Q: The target is an anti-sigma factor antagonist from Nocardiopsaceae: MPDLTIVSTLHDTGRVLALNGEIDMATEHRFQDAVTEALTTQPYGRVVLDCSDLRFIDSSGLRVLIRAHKTAREQQAVLAIAAPIHRVLQTLRVTSLDTRIPVFTTVTEALSAPQMR

The starting minibinder is: GIELTIERKKGGVVKYVNQVRSDGKKLAFKLTLINGKPSLDNSPAKKPKKILTPEERKEIKRLIKKIIEKLFDQ

Backbone model:
Amino acid sequence: MPDLTIVSTLHDTGRVLALNGEIDMATEHRFQDAVTEALTTQPYGRVVLDCSDLRFIDSSGLRVLIRAHKTAREQQAVLAIAAPIHRVLQTLRVTSLDTRIPVFTTVTEALSAPQMR
Amino acid sequence: GIELTIERKKGGVVKYVNQVRSDGKKLAFKLTLINGKPSLDNSPAKKPKKILTPEERKEIKRLIKKIIEKLFDQ
Repeated sequence: MPDLTIVSTLHDTGRVLALNGEIDMATEHRFQDAVTEALTTQPYGRVVLDCSDLRFIDSSGLRVLIRAHKTAREQQAVLAIAAPIHRVLQTLRVTSLDTRIPVFTTVTEALSAPQMR
Repeated sequence: GIELTIERKKGGVVKYVNQVRSDGKKLAFKLTLINGKPSLDNSPAKKPKKILTPEERKEIKRLIKKIIEKLFDQ
């Protein structure tokens, strides 16, 4: 059974969604719902995806990221990715999603980044 | 690692980016731009046909970026 656990935590400079497990067709709706909720309850805010325990993401998950980025822009919010393991980081780089969604080495860096104008 | 394959289709181009699941099964991202319409889907893994020159790698990366930008802009 594929699993995905998501824990939302509010910080002074943004909301962190800690992702644990795998994102694929069986779990992508859970991922989508969590990210959409975080973005729509945090207009003008910052949502950070803590990917340190995310082991895998397929094309369905990447499509959620693309949609989440569009939602973030509509809410004048920022969506950022933090601490992806090597497999996930390589996926983001070879598909060039990292040219639109900021990727940081740590959650602390993502929470501290200047927001775009 | 990451393997890149290009296939030419009528009306556009198809790109594959291989990946490996945590259980060892191989997959690919299938990125297409056909008649101006971008897509991103799962696909069976594809074997690379040959070693790419630096110029070929640069062009493939540019095309992948173009497809992804179109997905972001839909």

A: All structures and outcomes here are computed predictions, not laboratory measurements.

Q: Gain, loss or no change from aspartate in place of the binder's Glu69?

A: A predicted gain, making this the running best. On the binder's helix, glutamate only grazes the target's Arg100, while the shorter aspartate forms a salt bridge with it, probably because its charge is better placed. The binder's Lys61 and Lys65 also gain hydrogen bonds, to the target's Arg93 backbone and Thr99 respectively.

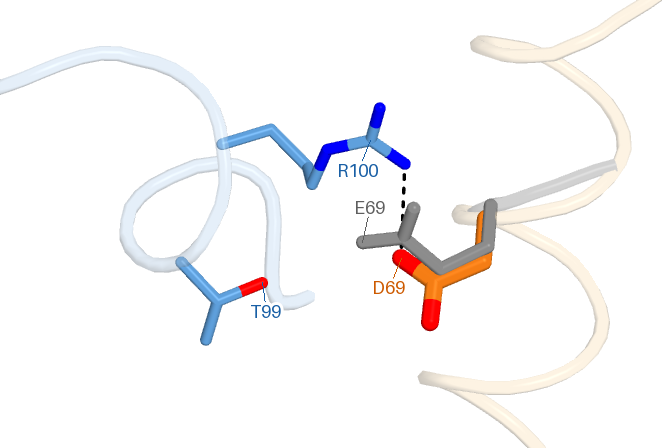
Aspartate (orange) in place of Glu69 (gray), with target Thr99 and Arg100 (blue). Here and below, any dashes link polar atoms that lie close in one sampled model; a bond that most other predictions lack is treated as absent in the text.

Q: Is leucine in place of Ile2 favourable for binding?

A: Predicted to be neutral, so isoleucine stays. Both rest against the target's Val94 from a loop, though leucine gives up the contact with target Gln90.

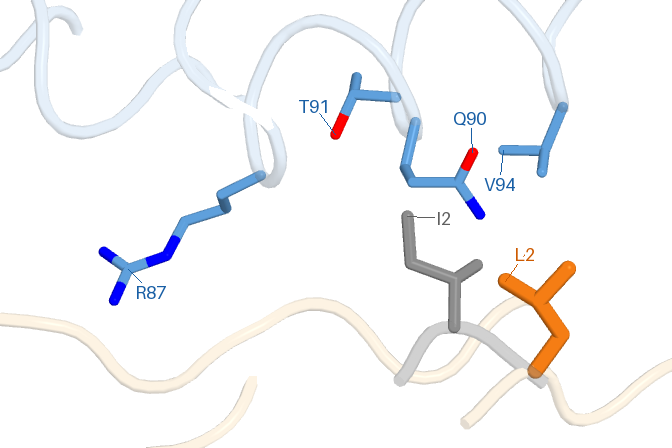
Leucine in place of Ile2, with target Gln90 and Val94.

Q: Is serine in place of Lys25 predicted to strengthen or weaken binding?

A: Neither, and lysine stays. In this design, neither side chain makes a lasting target contact from its position on the third strand.

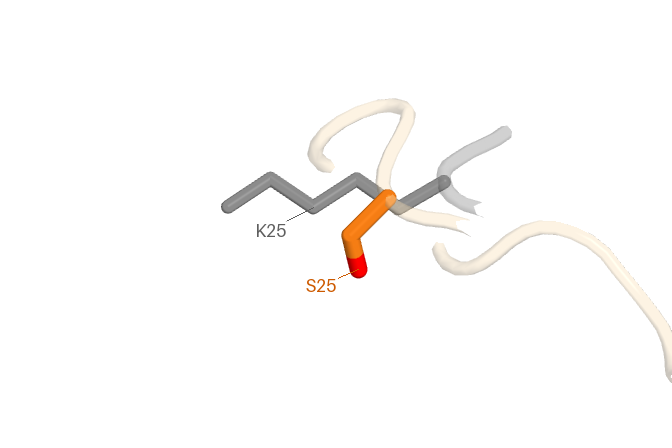
Serine in place of Lys25, with no target residue near enough to draw.

Q: Gain, loss or no change from phenylalanine in place of Leu27?

A: Essentially no predicted change, so it is dropped. Leucine, on the third strand, just brushes the target's Phe56, whereas the ring lies against Phe56 and Asp58. However, the binder's Gln19 loses its contacts with target Phe56 and Ile57, which may cancel any benefit.

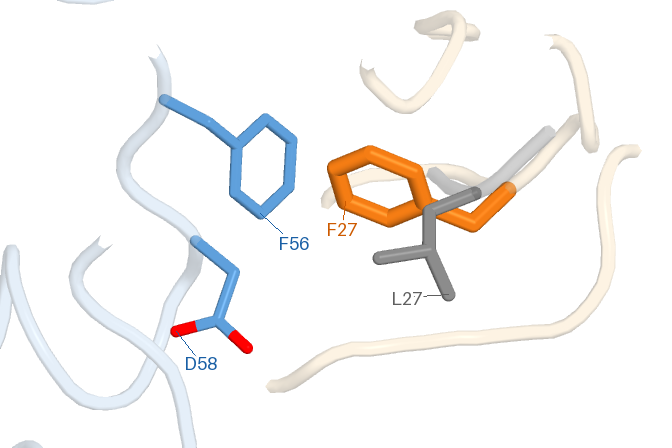
Phenylalanine in place of Leu27, with target Phe56 and Asp58.

Q: Would serine in place of Lys61 be favourable?

A: Neither favourable nor harmful in the prediction, so lysine remains. This helix position loses its hydrogen bond to the target's Arg93 backbone, which appears dispensable.

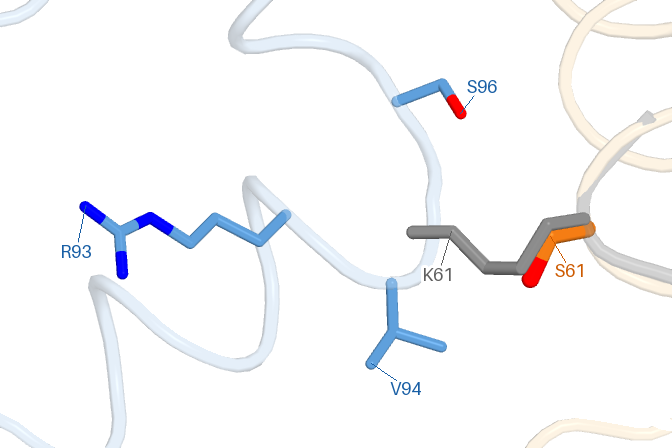
Serine in place of Lys61, with target Arg93, Val94 and Ser96.

Q: Do tyrosines in place of both Phe29 and Leu40 strengthen or weaken binding?

A: They are predicted to weaken it greatly and are discarded. The original strand residues both press against the target's Ser59 and Leu62. The variant cannot be placed reliably on the target, so its contacts are unknown. Larger, more polar side chains may fit poorly here, but neither edit can be blamed alone.

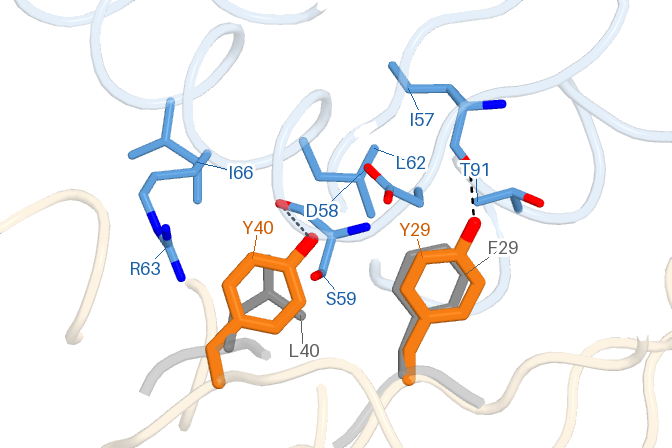
Tyrosines in place of Phe29 and Leu40, with target Ser59, Leu62 and Arg63.

Q: Gain, loss or no change from alanines in place of Ser22 and Leu71?

A: A large predicted loss, so the running best stands. Ser22, in a loop, hydrogen-bonds to the target's Glu22, while Leu71, on the helix, meets target Ile66 and bonds through its backbone to Lys70. The alanines hardly reach these partners, and either loss could matter.

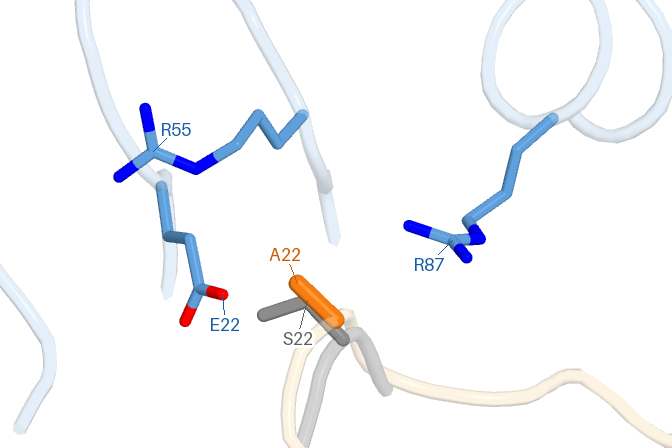
Alanine in place of Ser22, with target Glu22, Arg55 and Arg87.

Q: Are glutamines in place of Asp69 and Asp73 favourable?

A: No, they are predicted to be strongly unfavourable, and the aspartates stay. Both form salt bridges from the helix to the target's Arg100, whereas Gln69 only skims it and Gln73 has no stable partner. Leaving that arginine without either bridge is a likely cause.

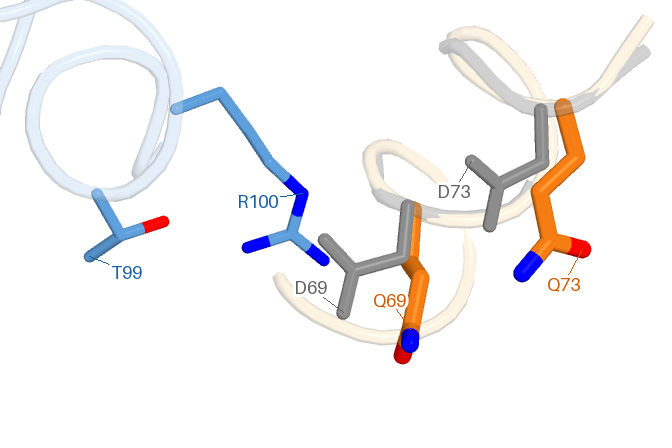
Glutamines in place of Asp69 and Asp73, with target Thr99 and Arg100.

Q: Does valine in place of Lys15 strengthen or weaken binding?

A: It is predicted to strengthen it and joins Asp69 in the running best. Neither residue steadily touches the target, so direct contacts don't explain this. Valine suits strands and may steady the binder's second one. Along that strand, Gln19 switches from target Phe56 and Ile57 to Arg87 and Thr91, and Arg21 loses its salt bridge with target Asp24.

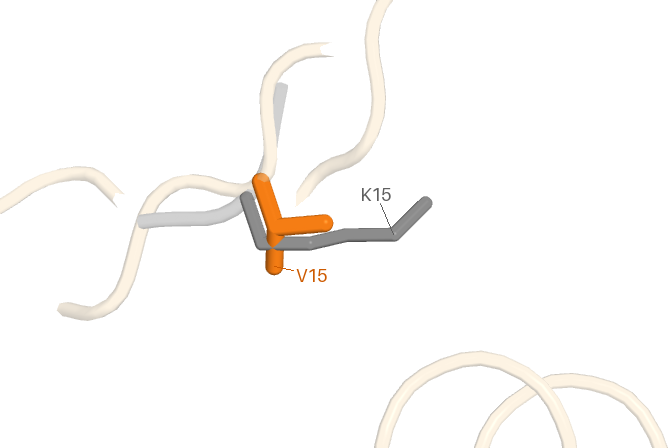
Valine in place of Lys15, with no target residue near enough to draw.

Q: Gain, loss or no change from asparagine in place of Asp69?

A: No real change is predicted, so aspartate stays. A hydrogen bond to the target's Arg100 replaces the salt bridge. Since the longer glutamate and glutamine scarcely engage that arginine, length may matter more than charge here.

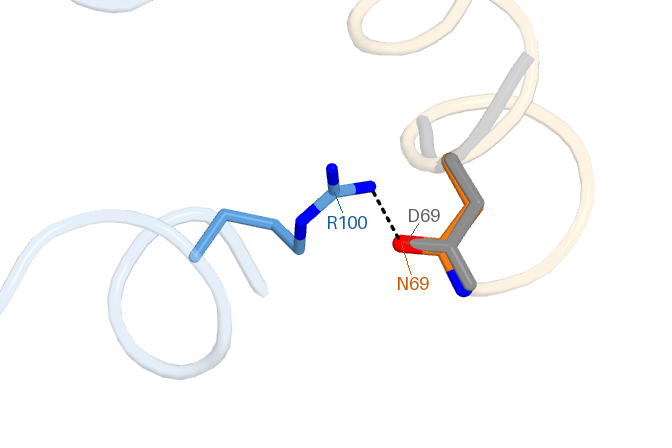
Asparagine in place of Asp69, with target Arg100.

Q: Is serine in place of Leu40, with tyrosine in place of Leu71, favourable?

A: No, the prediction is far worse, and both leucines remain. Leu40 covers the target's Ser59 and Leu62, and Leu71 its Ile66, but the variant has no dependable modelled arrangement. Serine may supply too little nonpolar surface, or tyrosine too much bulk; the trial cannot separate them.

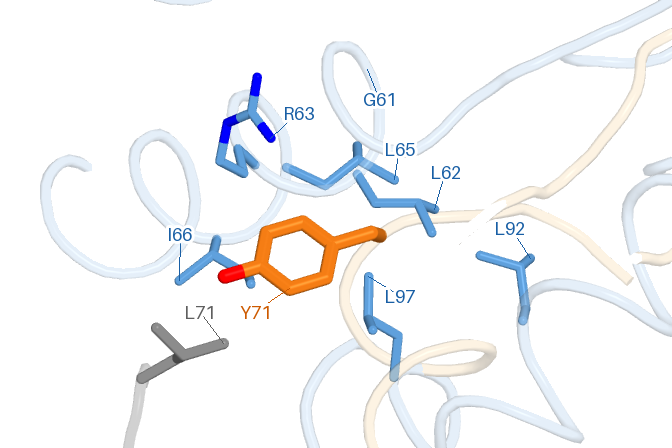
Tyrosine in place of Leu71, overlaid on the earlier design's pose, with target Leu62, Ile66 and Leu97.

Q: Do serine in place of Lys25 and leucine in place of Phe29 strengthen or weaken binding?

A: They are predicted to strengthen it greatly, and both third-strand edits enter the running best. Beforehand, Lys25 reaches the target's Glu22 and Phe56, and Phe29 rests only on its Thr95. Afterwards, Ser25 has no steady contact, while Leu29 nestles against target Asp58, Ser59 and Leu62. The binder's Gln19 returns to target Phe56 and Ile57, and its Val20 backbone bonds to target Arg87. Serine alone was neutral, hinting that leucine's fit is responsible, but that was in a different background.

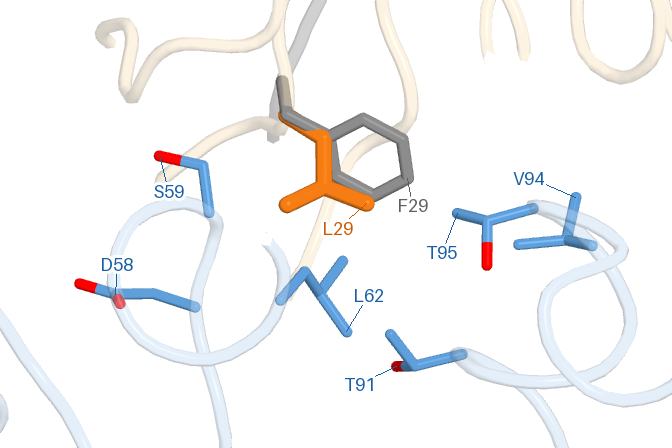
Leucine in place of Phe29, with target Asp58, Ser59, Leu62 and Thr95.

Q: Gain, loss or no change from lysine in place of Ser22 and glutamate in place of Lys49?

A: A predicted loss, so neither loop edit is kept. Lys22 lacks serine's hydrogen bond to the target's Glu22, and the binder's Gln19 again leaves target Phe56 and Ile57. Position 49 has no lasting contact either way, which points toward position 22 without proving it.

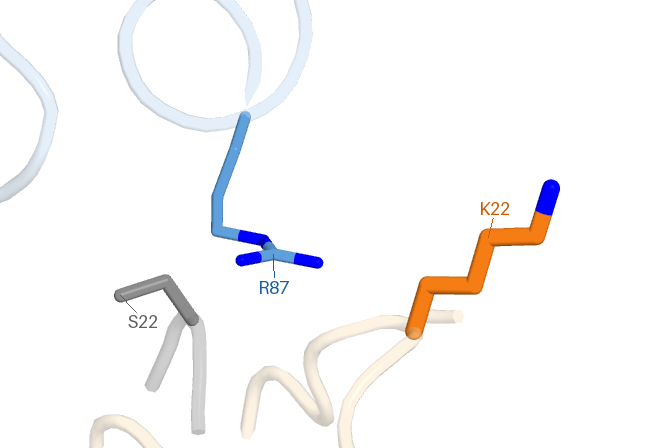
Lysine in place of Ser22, with the old binder overlaid on the new pose and target Arg87 drawn.

Q: Is glutamate in place of Arg21, with glutamine in place of Asp69, favourable?

A: No, it is predicted to be unfavourable, and the running best holds. On the second strand, Arg21 lies against the target's Phe56, whereas Glu21 meets its Arg87. Gln69 forfeits the salt bridge to target Arg100. Either edit could contribute.

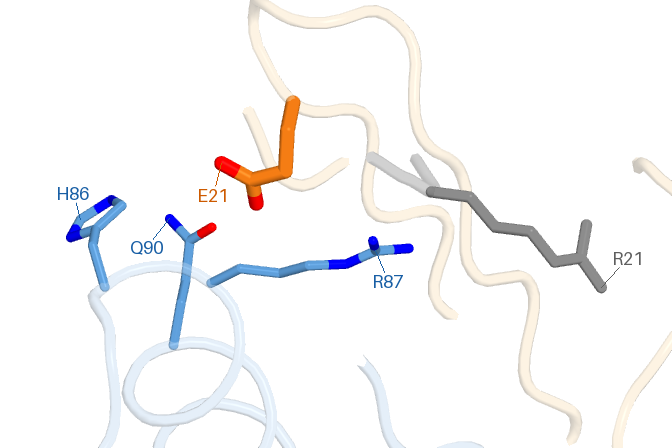
Glutamate in place of Arg21, with the old binder overlaid on the new pose and target His86, Arg87 and Gln90 drawn.

Q: Does isoleucine in place of Gln19 strengthen or weaken binding?

A: It is predicted to weaken it sharply, so glutamine stays. From the second strand, Gln19 leans on the target's Phe56 and hydrogen-bonds to its Ile57 backbone. Isoleucine's side chain cannot make that bond, which may be why the variant has no trustworthy placement.

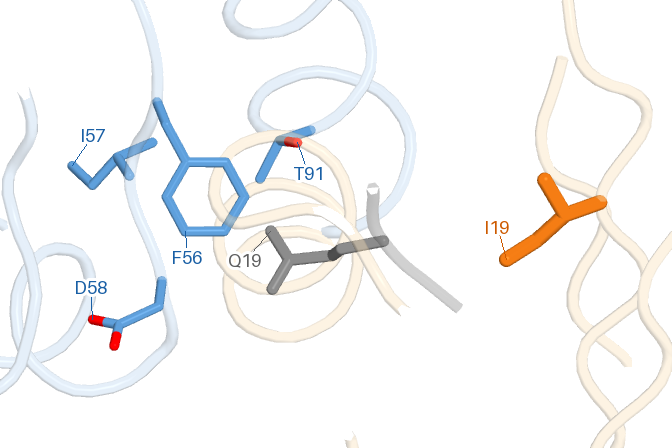
Isoleucine in place of Gln19, overlaid on the earlier design's pose, with target Phe56 and Ile57.

Q: Gain, loss or no change from serine in place of Ile2?

A: About the same predicted binding, so isoleucine remains. It touches the target's Gln90 and Val94, while serine merely grazes Val94. With leucine also neutral, this loop contact seems to contribute little.

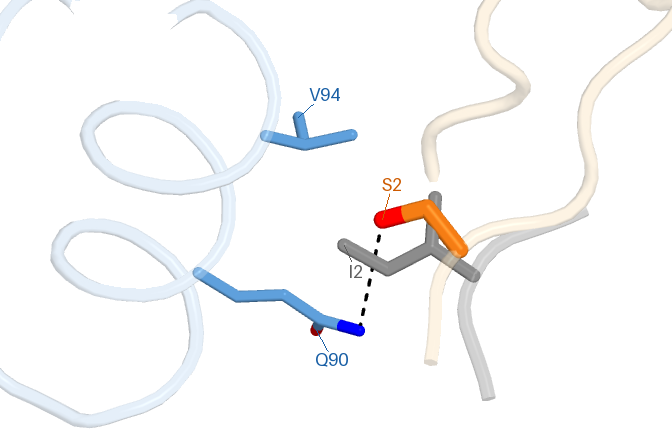
Serine in place of Ile2, with target Gln90 and Val94.

Q: Which design is best overall?

A: The one carrying Val15, Ser25, Leu29 and Asp69, which has a confidently modelled interface and is predicted to be far better than the start: GIELTIERKKGGVVVYVNQVRSDGSKLALKLTLINGKPSLDNSPAKKPKKILTPEERKEIKRLIKKIIDKLFDQ

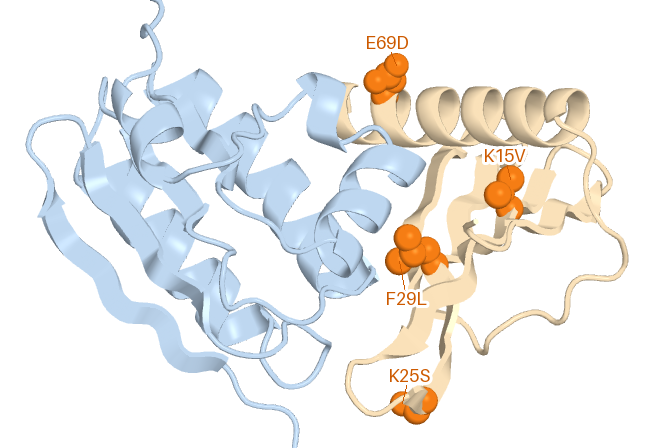
The whole complex, with the target pale blue, the binder pale orange and side chains that differ from the start as orange spheres.

Q: What does this target want from a binder?

A: On the binder's strands, the predictions favour glutamine at 19, bonding to the target's Ile57 backbone, and leucines at 29 and 40 against its Ser59 and Leu62. Valine is preferred at 15, apparently indirectly. On the helix, they favour a short acid or amide at 69 for the target's Arg100. Paired edits also support keeping binder Ser22, Leu71 and Asp73 for target Glu22, Ile66 and Arg100 respectively.

The binder's Asp41 and Asn42 add polar contacts, and Ile64, Ile68 and Phe72 add nonpolar ones, though no trial varies them. Positions 2, 27 and 61 tolerate the replacements tried.

The predictions argue against isoleucine at 19 and longer side chains at 69. Less certainly, because those edits come in pairs, they also disfavour tyrosine at 29, 40 or 71, shrinking the leucines at 40 or 71, and glutamate at 21.